Scientist: The target is UPF0450 protein C17orf58 homolog isoform X3 from Diprotodontia, or possibly one domain of it: MPSERAFWLLCLLIGSSSETPVTERKDTSHMEKTCETGCKWDMDEKEFYCMSEFAVNGIVHDVEVLGEGIRLVTLLVNSHGLYKTNRLYITPDGFFFQVHVLVLDSSSCNKAYADFKFGSRYIVMGHIYHKRRQLSTALLQVLQGRLRPGDGLLRSSSSYVKRFNRKRDEKIQRAAHTKCI

The starting minibinder is: QIDFEEFLKYVKEFFKKQRKKSGKKSSKKALKQFIKNAKILFKNNKDDEGTIDKDELLYILYILQ

The two are predicted to dock like this:
Amino acid sequence: MPSERAFWLLCLLIGSSSETPVTERKDTSHMEKTCETGCKWDMDEKEFYCMSEFAVNGIVHDVEVLGEGIRLVTLLVNSHGLYKTNRLYITPDGFFFQVHVLVLDSSSCNKAYADFKFGSRYIVMGHIYHKRRQLSTALLQVLQGRLRPGDGLLRSSSSYVKRFNRKRDEKIQRAAHTKCI
Amino acid sequence: QIDFEEFLKYVKEFFKKQRKKSGKKSSKKALKQFIKNAKILFKNNKDDEGTIDKDELLYILYILQ
Repeated sequence: MPSERAFWLLCLLIGSSSETPVTERKDTSHMEKTCETGCKWDMDEKEFYCMSEFAVNGIVHDVEVLGEGIRLVTLLVNSHGLYKTNRLYITPDGFFFQVHVLVLDSSSCNKAYADFKFGSRYIVMGHIYHKRRQLSTALLQVLQGRLRPGDGLLRSSSSYVKRFNRKRDEKIQRAAHTKCI
Repeated sequence: QIDFEEFLKYVKEFFKKQRKKSGKKSSKKALKQFIKNAKILFKNNKDDEGTIDKDELLYILYILQ
């Protein structure tokens, strides 16, 4: 078994211990499904949208590895790709906006929970970095000022990252036009 | 919505416009490499029907410049 399967198994164990449904452990031979939903049990696109502070789609312009399980991703987003921004910091770049997102992989997983390939388009939903207390002192030292208030913050337990397609885009558009509970 | 043939047409027009704006002359080698990179990005973003949308075209052109 390649190491990526072991990586996803660790992600399932974290989710299983926090929720305690025994049947989910038996069904988690499809552990990739749980990791794709951020190690959360059975959330759909609307639920992620409603819990997230921002939702965008855009193309990966840069991926910088800052440490084990720590990546800084730059997305190019146009006005059509801004589903929900709130206080998300966006930087103009010609006809596009740059969005910077800190991606934190689970410490118990050896493989990234989301694959941000250069030049590929993703739908991304997550939280916004507002204050230093959201991050450990050790992480802040690794970042060395590279993360600004208003940048995106993605954790595997609470983030949505999937390749863009029209079907997914339509789901998010519908979520944006319906009430959250 | 944009198939590969239409995409290549836009890419070639963009290359020519970019060269004119910069004052650089077009060369066969430069165009060939530009198209090669464009094909990779189209393949990465095409849907099941082999097409991209207008937003993806603009993203790809931005990355190629």

Where do they meet?

Colleague: Every structure and change in binding here is a computational prediction, with none observed experimentally. Binder helix 3 lies against the target's I59, L76, V77 and F96, nonpolar strand residues flanked by N78, H80, D93 and R121. Helix 2 meets the target around G119 and R163.

Scientist: What happens with Y59Q? The binder's Y59, on helix 3, rests against target I59, L76, V77, F96 and R121 and hydrogen bonds to N78.

Colleague: Predicted affinity is much lower, and no reliable binding arrangement emerges. Glutamine can form hydrogen bonds, but probably cannot replace the ring's broad nonpolar surface.

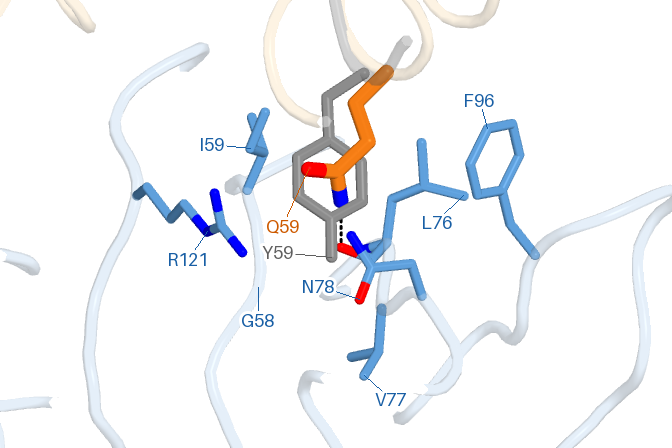
Y59Q is shown near target I59, L76, N78 and F96, with the old side chain gray, the new one orange and target residues blue. Dashes in these pictures mark polar contacts in a single prediction; the description keeps to bonds found in a majority of the models.

Scientist: And N45G? That helix 2 asparagine hydrogen bonds to the backbone of target G119 and R121.

Colleague: It is computed to be unfavorable. Glycine only grazes target G119 and R163, and the binder shifts, gaining contacts with K117 and F118 but losing hydrogen bonds to H80 and the N78 backbone. The asparagine side chain may help hold the binder in register.

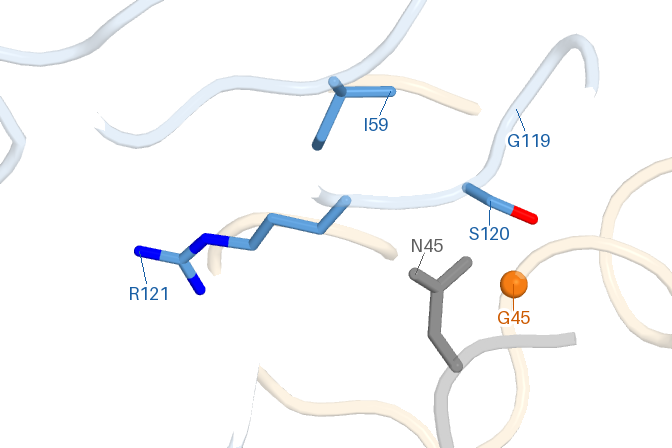
N45G is shown with target G119, S120 and R121.

Scientist: What about E56W with Y59N? On helix 3, E56 forms a salt bridge with target R121, and Y59 covers the nonpolar patch.

Colleague: That candidate is predicted to bind far more weakly, with no dependable placement on the target. Losing both a charge pair and the ring could explain it, but their shares cannot be separated.

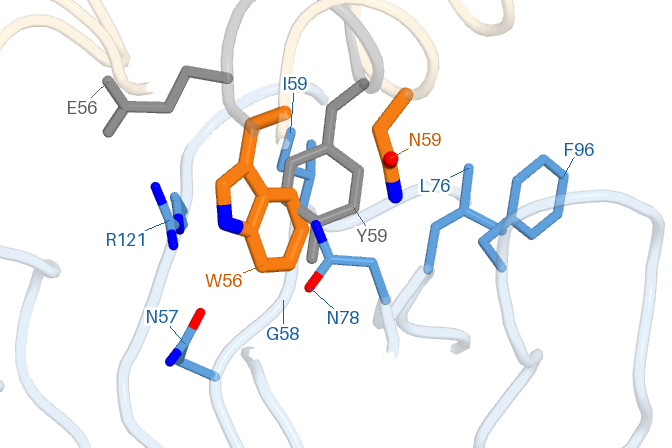
E56W and Y59N are shown with target I59, L76, N78, F96 and R121.

Scientist: How does Y62Q fare? This helix 3 tyrosine lies against target L76 and F96 and hydrogen bonds to D93.

Colleague: Predicted affinity is lower. Glutamine keeps only the F96 contact, so it seems to sacrifice packing while offering D93 nothing.

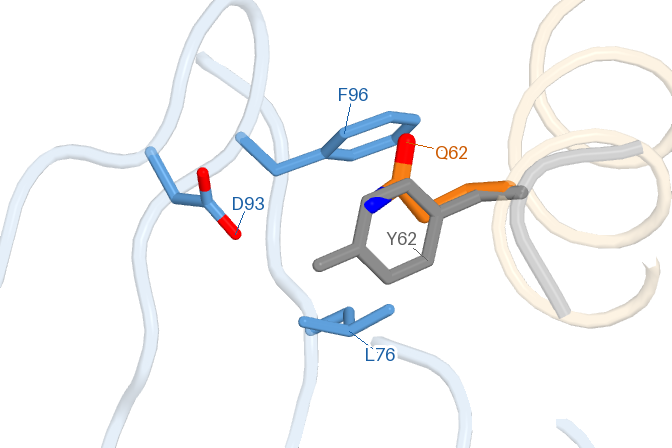
Y62Q is shown with target L76, D93 and F96, with the old binder superimposed on the new pose.

Scientist: Suppose N45T replaces the asparagine that bonds to the target's G119 and R121 backbone.

Colleague: The substitution is computed to be unfavorable. Threonine keeps only the G119 bond. Binder L41 and N44 gain contacts, but D55 loses its links to target H80 and R121. A shorter, branched side chain may seat the binder differently.

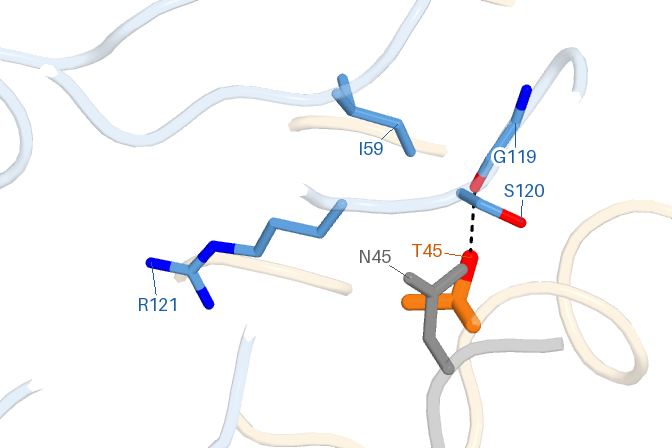
N45T is shown with target G119, S120 and R121.

Scientist: What if Y59L and Y62L replace both tyrosines, which pack on the nonpolar patch and bond to target N78 and D93, respectively?

Colleague: The candidate is predicted to bind more weakly. L59 reaches only target I59 and L76, L62 only F96, and binder D55 loses its salt bridge to R121. Leucines probably cover too little of this surface, though neither substitution is isolated.

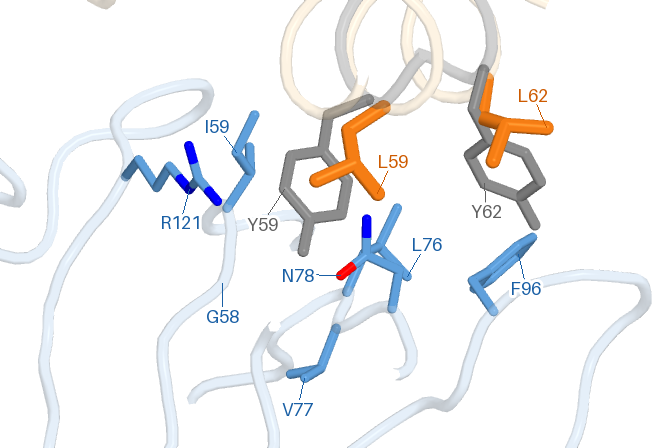
Y59L and Y62L are shown with target I59, L76, V77 and F96.

Scientist: And Y62K alone, replacing the tyrosine that touches target L76, F96 and D93?

Colleague: Predicted affinity is higher, so this becomes the baseline. Lysine still leans on F96 and forms a salt bridge with D93. Its hydrocarbon stem and positive tip seem to suit a nonpolar edge beside an acid, a combination neither glutamine nor leucine offers.

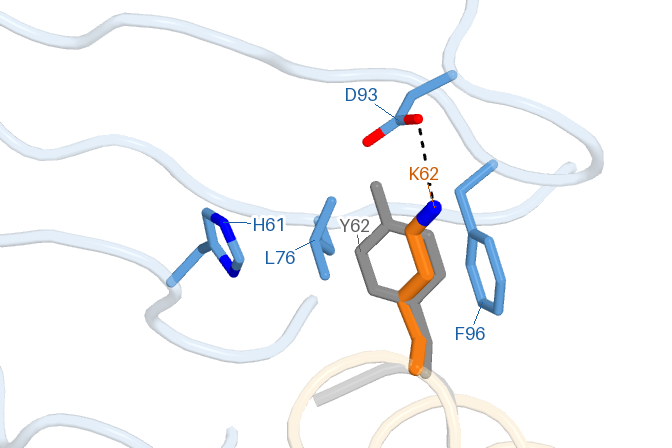
Y62K is shown with target L76, D93 and F96.

Scientist: With K62 in place, what does N45A do to the asparagine's hold on the target's G119 and R121 backbone?

Colleague: This candidate is predicted to bind more weakly. Alanine scarcely reaches target G119 and R163, and the binder moves. Binder N44 and K46 find new hydrogen bonds, while L41 leaves G119 and D55 loses H80. Alanine favors helices, but its lack of a polar side chain probably matters more here.

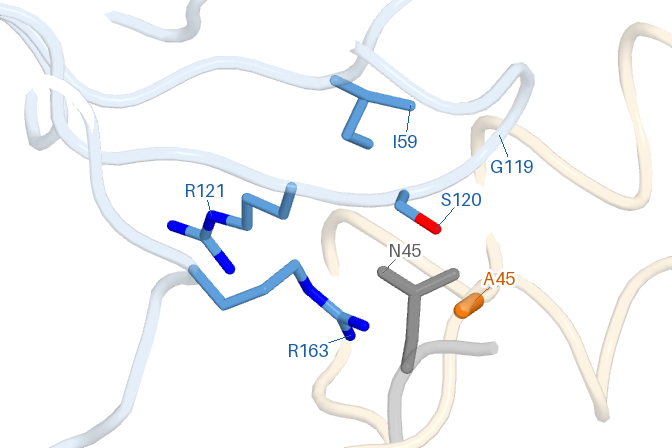
N45A is shown with target G119, R121 and R163.

Scientist: How about N45S, for the same asparagine and its backbone bonds?

Colleague: It is computed to be strongly unfavorable. Serine still bonds to target G119, but binder L41 loses its packing there, and I63 leaves target I59 and F118. One hydrogen bond seems insufficient without asparagine's reach and shape. Why serine fares worse than glycine or alanine is unclear.

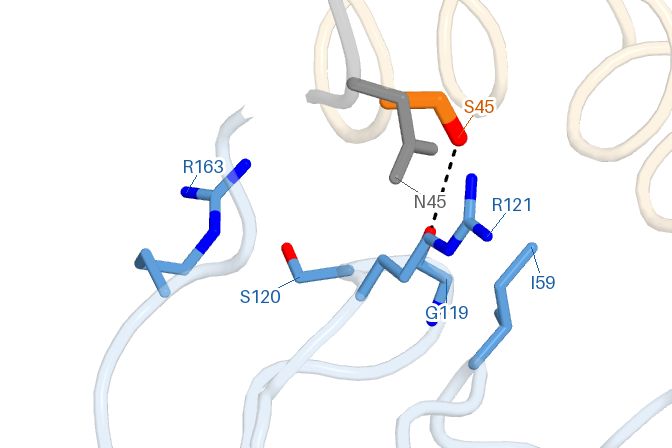
N45S is shown with target I59, G119 and R121.

Scientist: What about L41I? That helix 2 leucine sits against target G119.

Colleague: Predicted affinity is far lower. Isoleucine still touches G119, and binder K62 gains L76, while D55 loses its salt bridge to R121. These changes hardly explain so large a drop. Branching next to the backbone might disturb the helix or its fit.

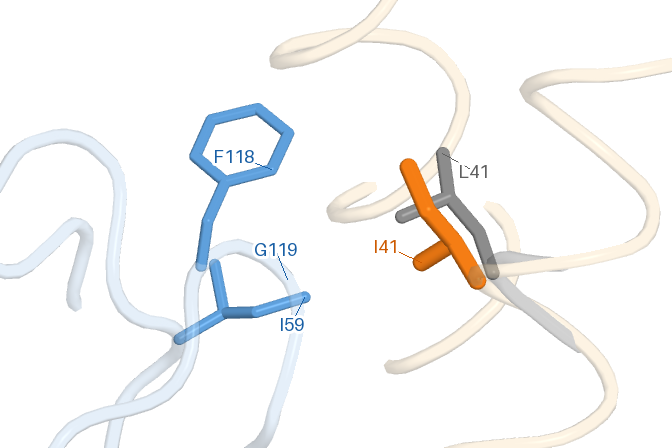
L41I is shown with target I59, F118 and G119.

Scientist: And Y59F? The tyrosine packs among target I59, L76, V77, N78, F96 and R121, with hydrogen bonds to N78.

Colleague: It is computed to be favorable and joins K62 in the baseline. Phenylalanine keeps all that packing without the hydrogen bonds, and binder K62 now also touches L76. The ring appears to be what counts, and the hydroxyl may not have repaid the cost of shedding water.

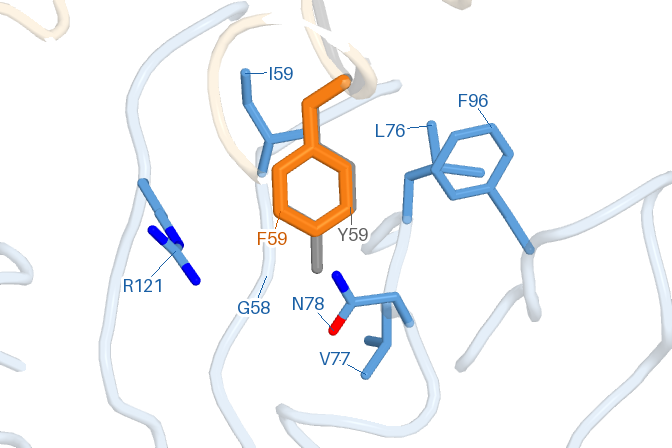
Y59F is shown with target I59, L76, V77, N78, F96 and R121.

Scientist: What does Q1M do? The binder's N-terminal glutamine only brushes target R166.

Colleague: Predicted affinity is essentially unchanged, and the baseline keeps glutamine. Methionine makes the same marginal contact, so this end probably contributes little.

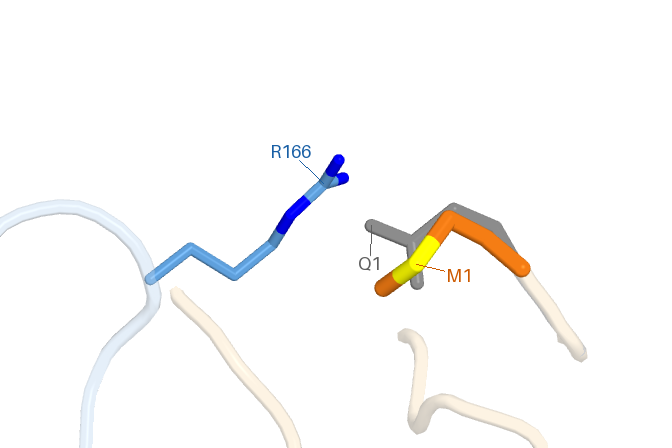
Q1M is shown with target R166.

Scientist: Consider L8M with K62Y. L8, on helix 1, has no lasting target contact, while K62 touches target L76 and F96 and pairs with D93.

Colleague: The candidate is predicted to bind more weakly. M8 also stays off the interface. Tyrosine packs against the same target residues, but a hydrogen bond replaces the salt bridge, and binder L58 loses F96. That fits the earlier preference for lysine, although an effect of M8 on the fold cannot be excluded.

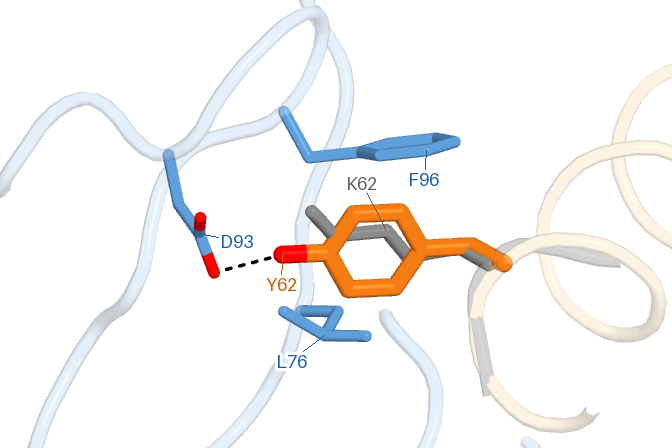
K62Y is shown with target L76, D93 and F96.

Scientist: What about N44R with I63L? On helix 2, N44 bonds through its backbone to target R163. On helix 3, I63 touches target I59 and F118.

Colleague: This candidate is predicted to bind more tightly, and both substitutions enter the baseline. R44 keeps the R163 bond, lies along target K117 and hydrogen bonds to the F118 backbone. L63 keeps its neighbors and adds target H61, while binder N45 gives up its bond to R121. Arginine's reach or leucine's shape could be responsible, or both.

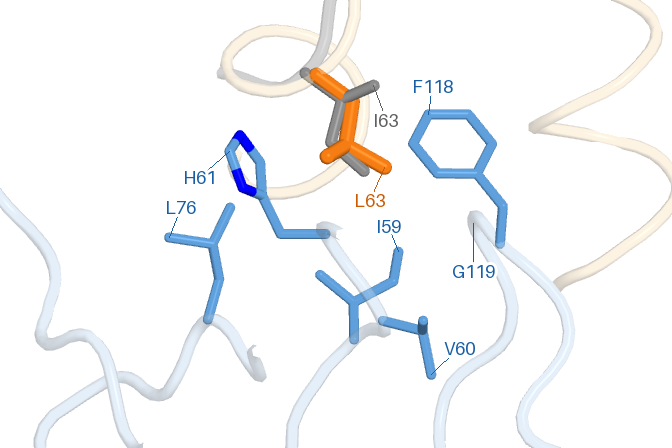
I63L is shown with target I59, H61 and F118.

Scientist: And D53G? That loop aspartate forms a salt bridge with target R121.

Colleague: It is computed to be about neutral, so D53 stays. Glycine makes no persistent target contact, and binder E56 and L58 lose packing against R121 and F96, respectively. E56 still pairs with R121, which may make the aspartate dispensable.

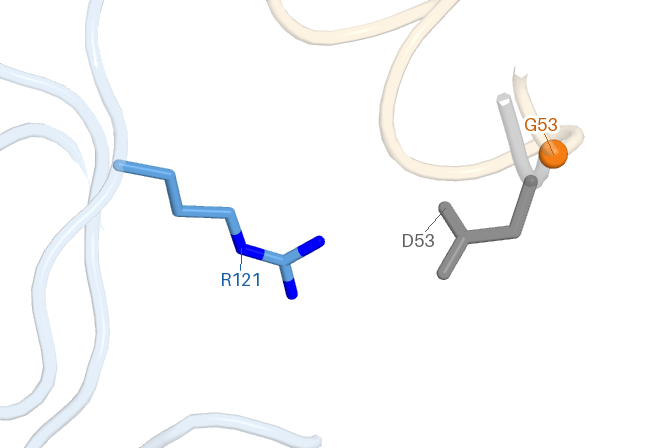
D53G is shown with target R121.

Scientist: Which design comes out best overall?

Colleague: The one carrying N44R, Y59F, Y62K and I63L. It is predicted to bind far more tightly than the starting design, with a confidently modelled interface.

Its sequence is: QIDFEEFLKYVKEFFKKQRKKSGKKSSKKALKQFIKNAKILFKRNKDDEGTIDKDELLFILKLLQ

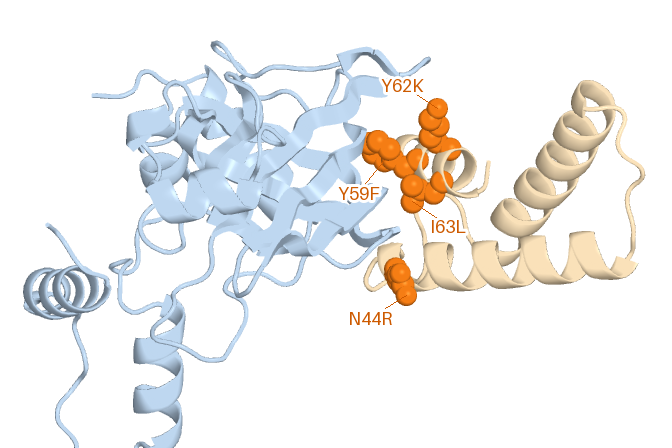
The final complex is shown with the target pale blue, the binder pale orange and the side chains that differ from the start as orange spheres.

Scientist: So what does this target want from a binder?

Colleague: On helix 3, the predictions favor an aromatic ring at binder position 59, preferably phenylalanine, over target I59, L76, V77 and F96. At position 62 they favor lysine, which both packs and pairs with target D93. On helix 2, they favor keeping L41 and N45 against target G119. R44 and L63 extend the interface around target F118, though they are supported only as a pair. Binder D55 and E56 supply polar partners for target N78, H80 and R121, but neither is changed alone, and positions 1 and 53 look tolerant.

The predictions argue against losing the ring at 59, putting isoleucine at 41, using the neutral replacements tried at 62, or shortening N45, even to a residue that can still hydrogen bond.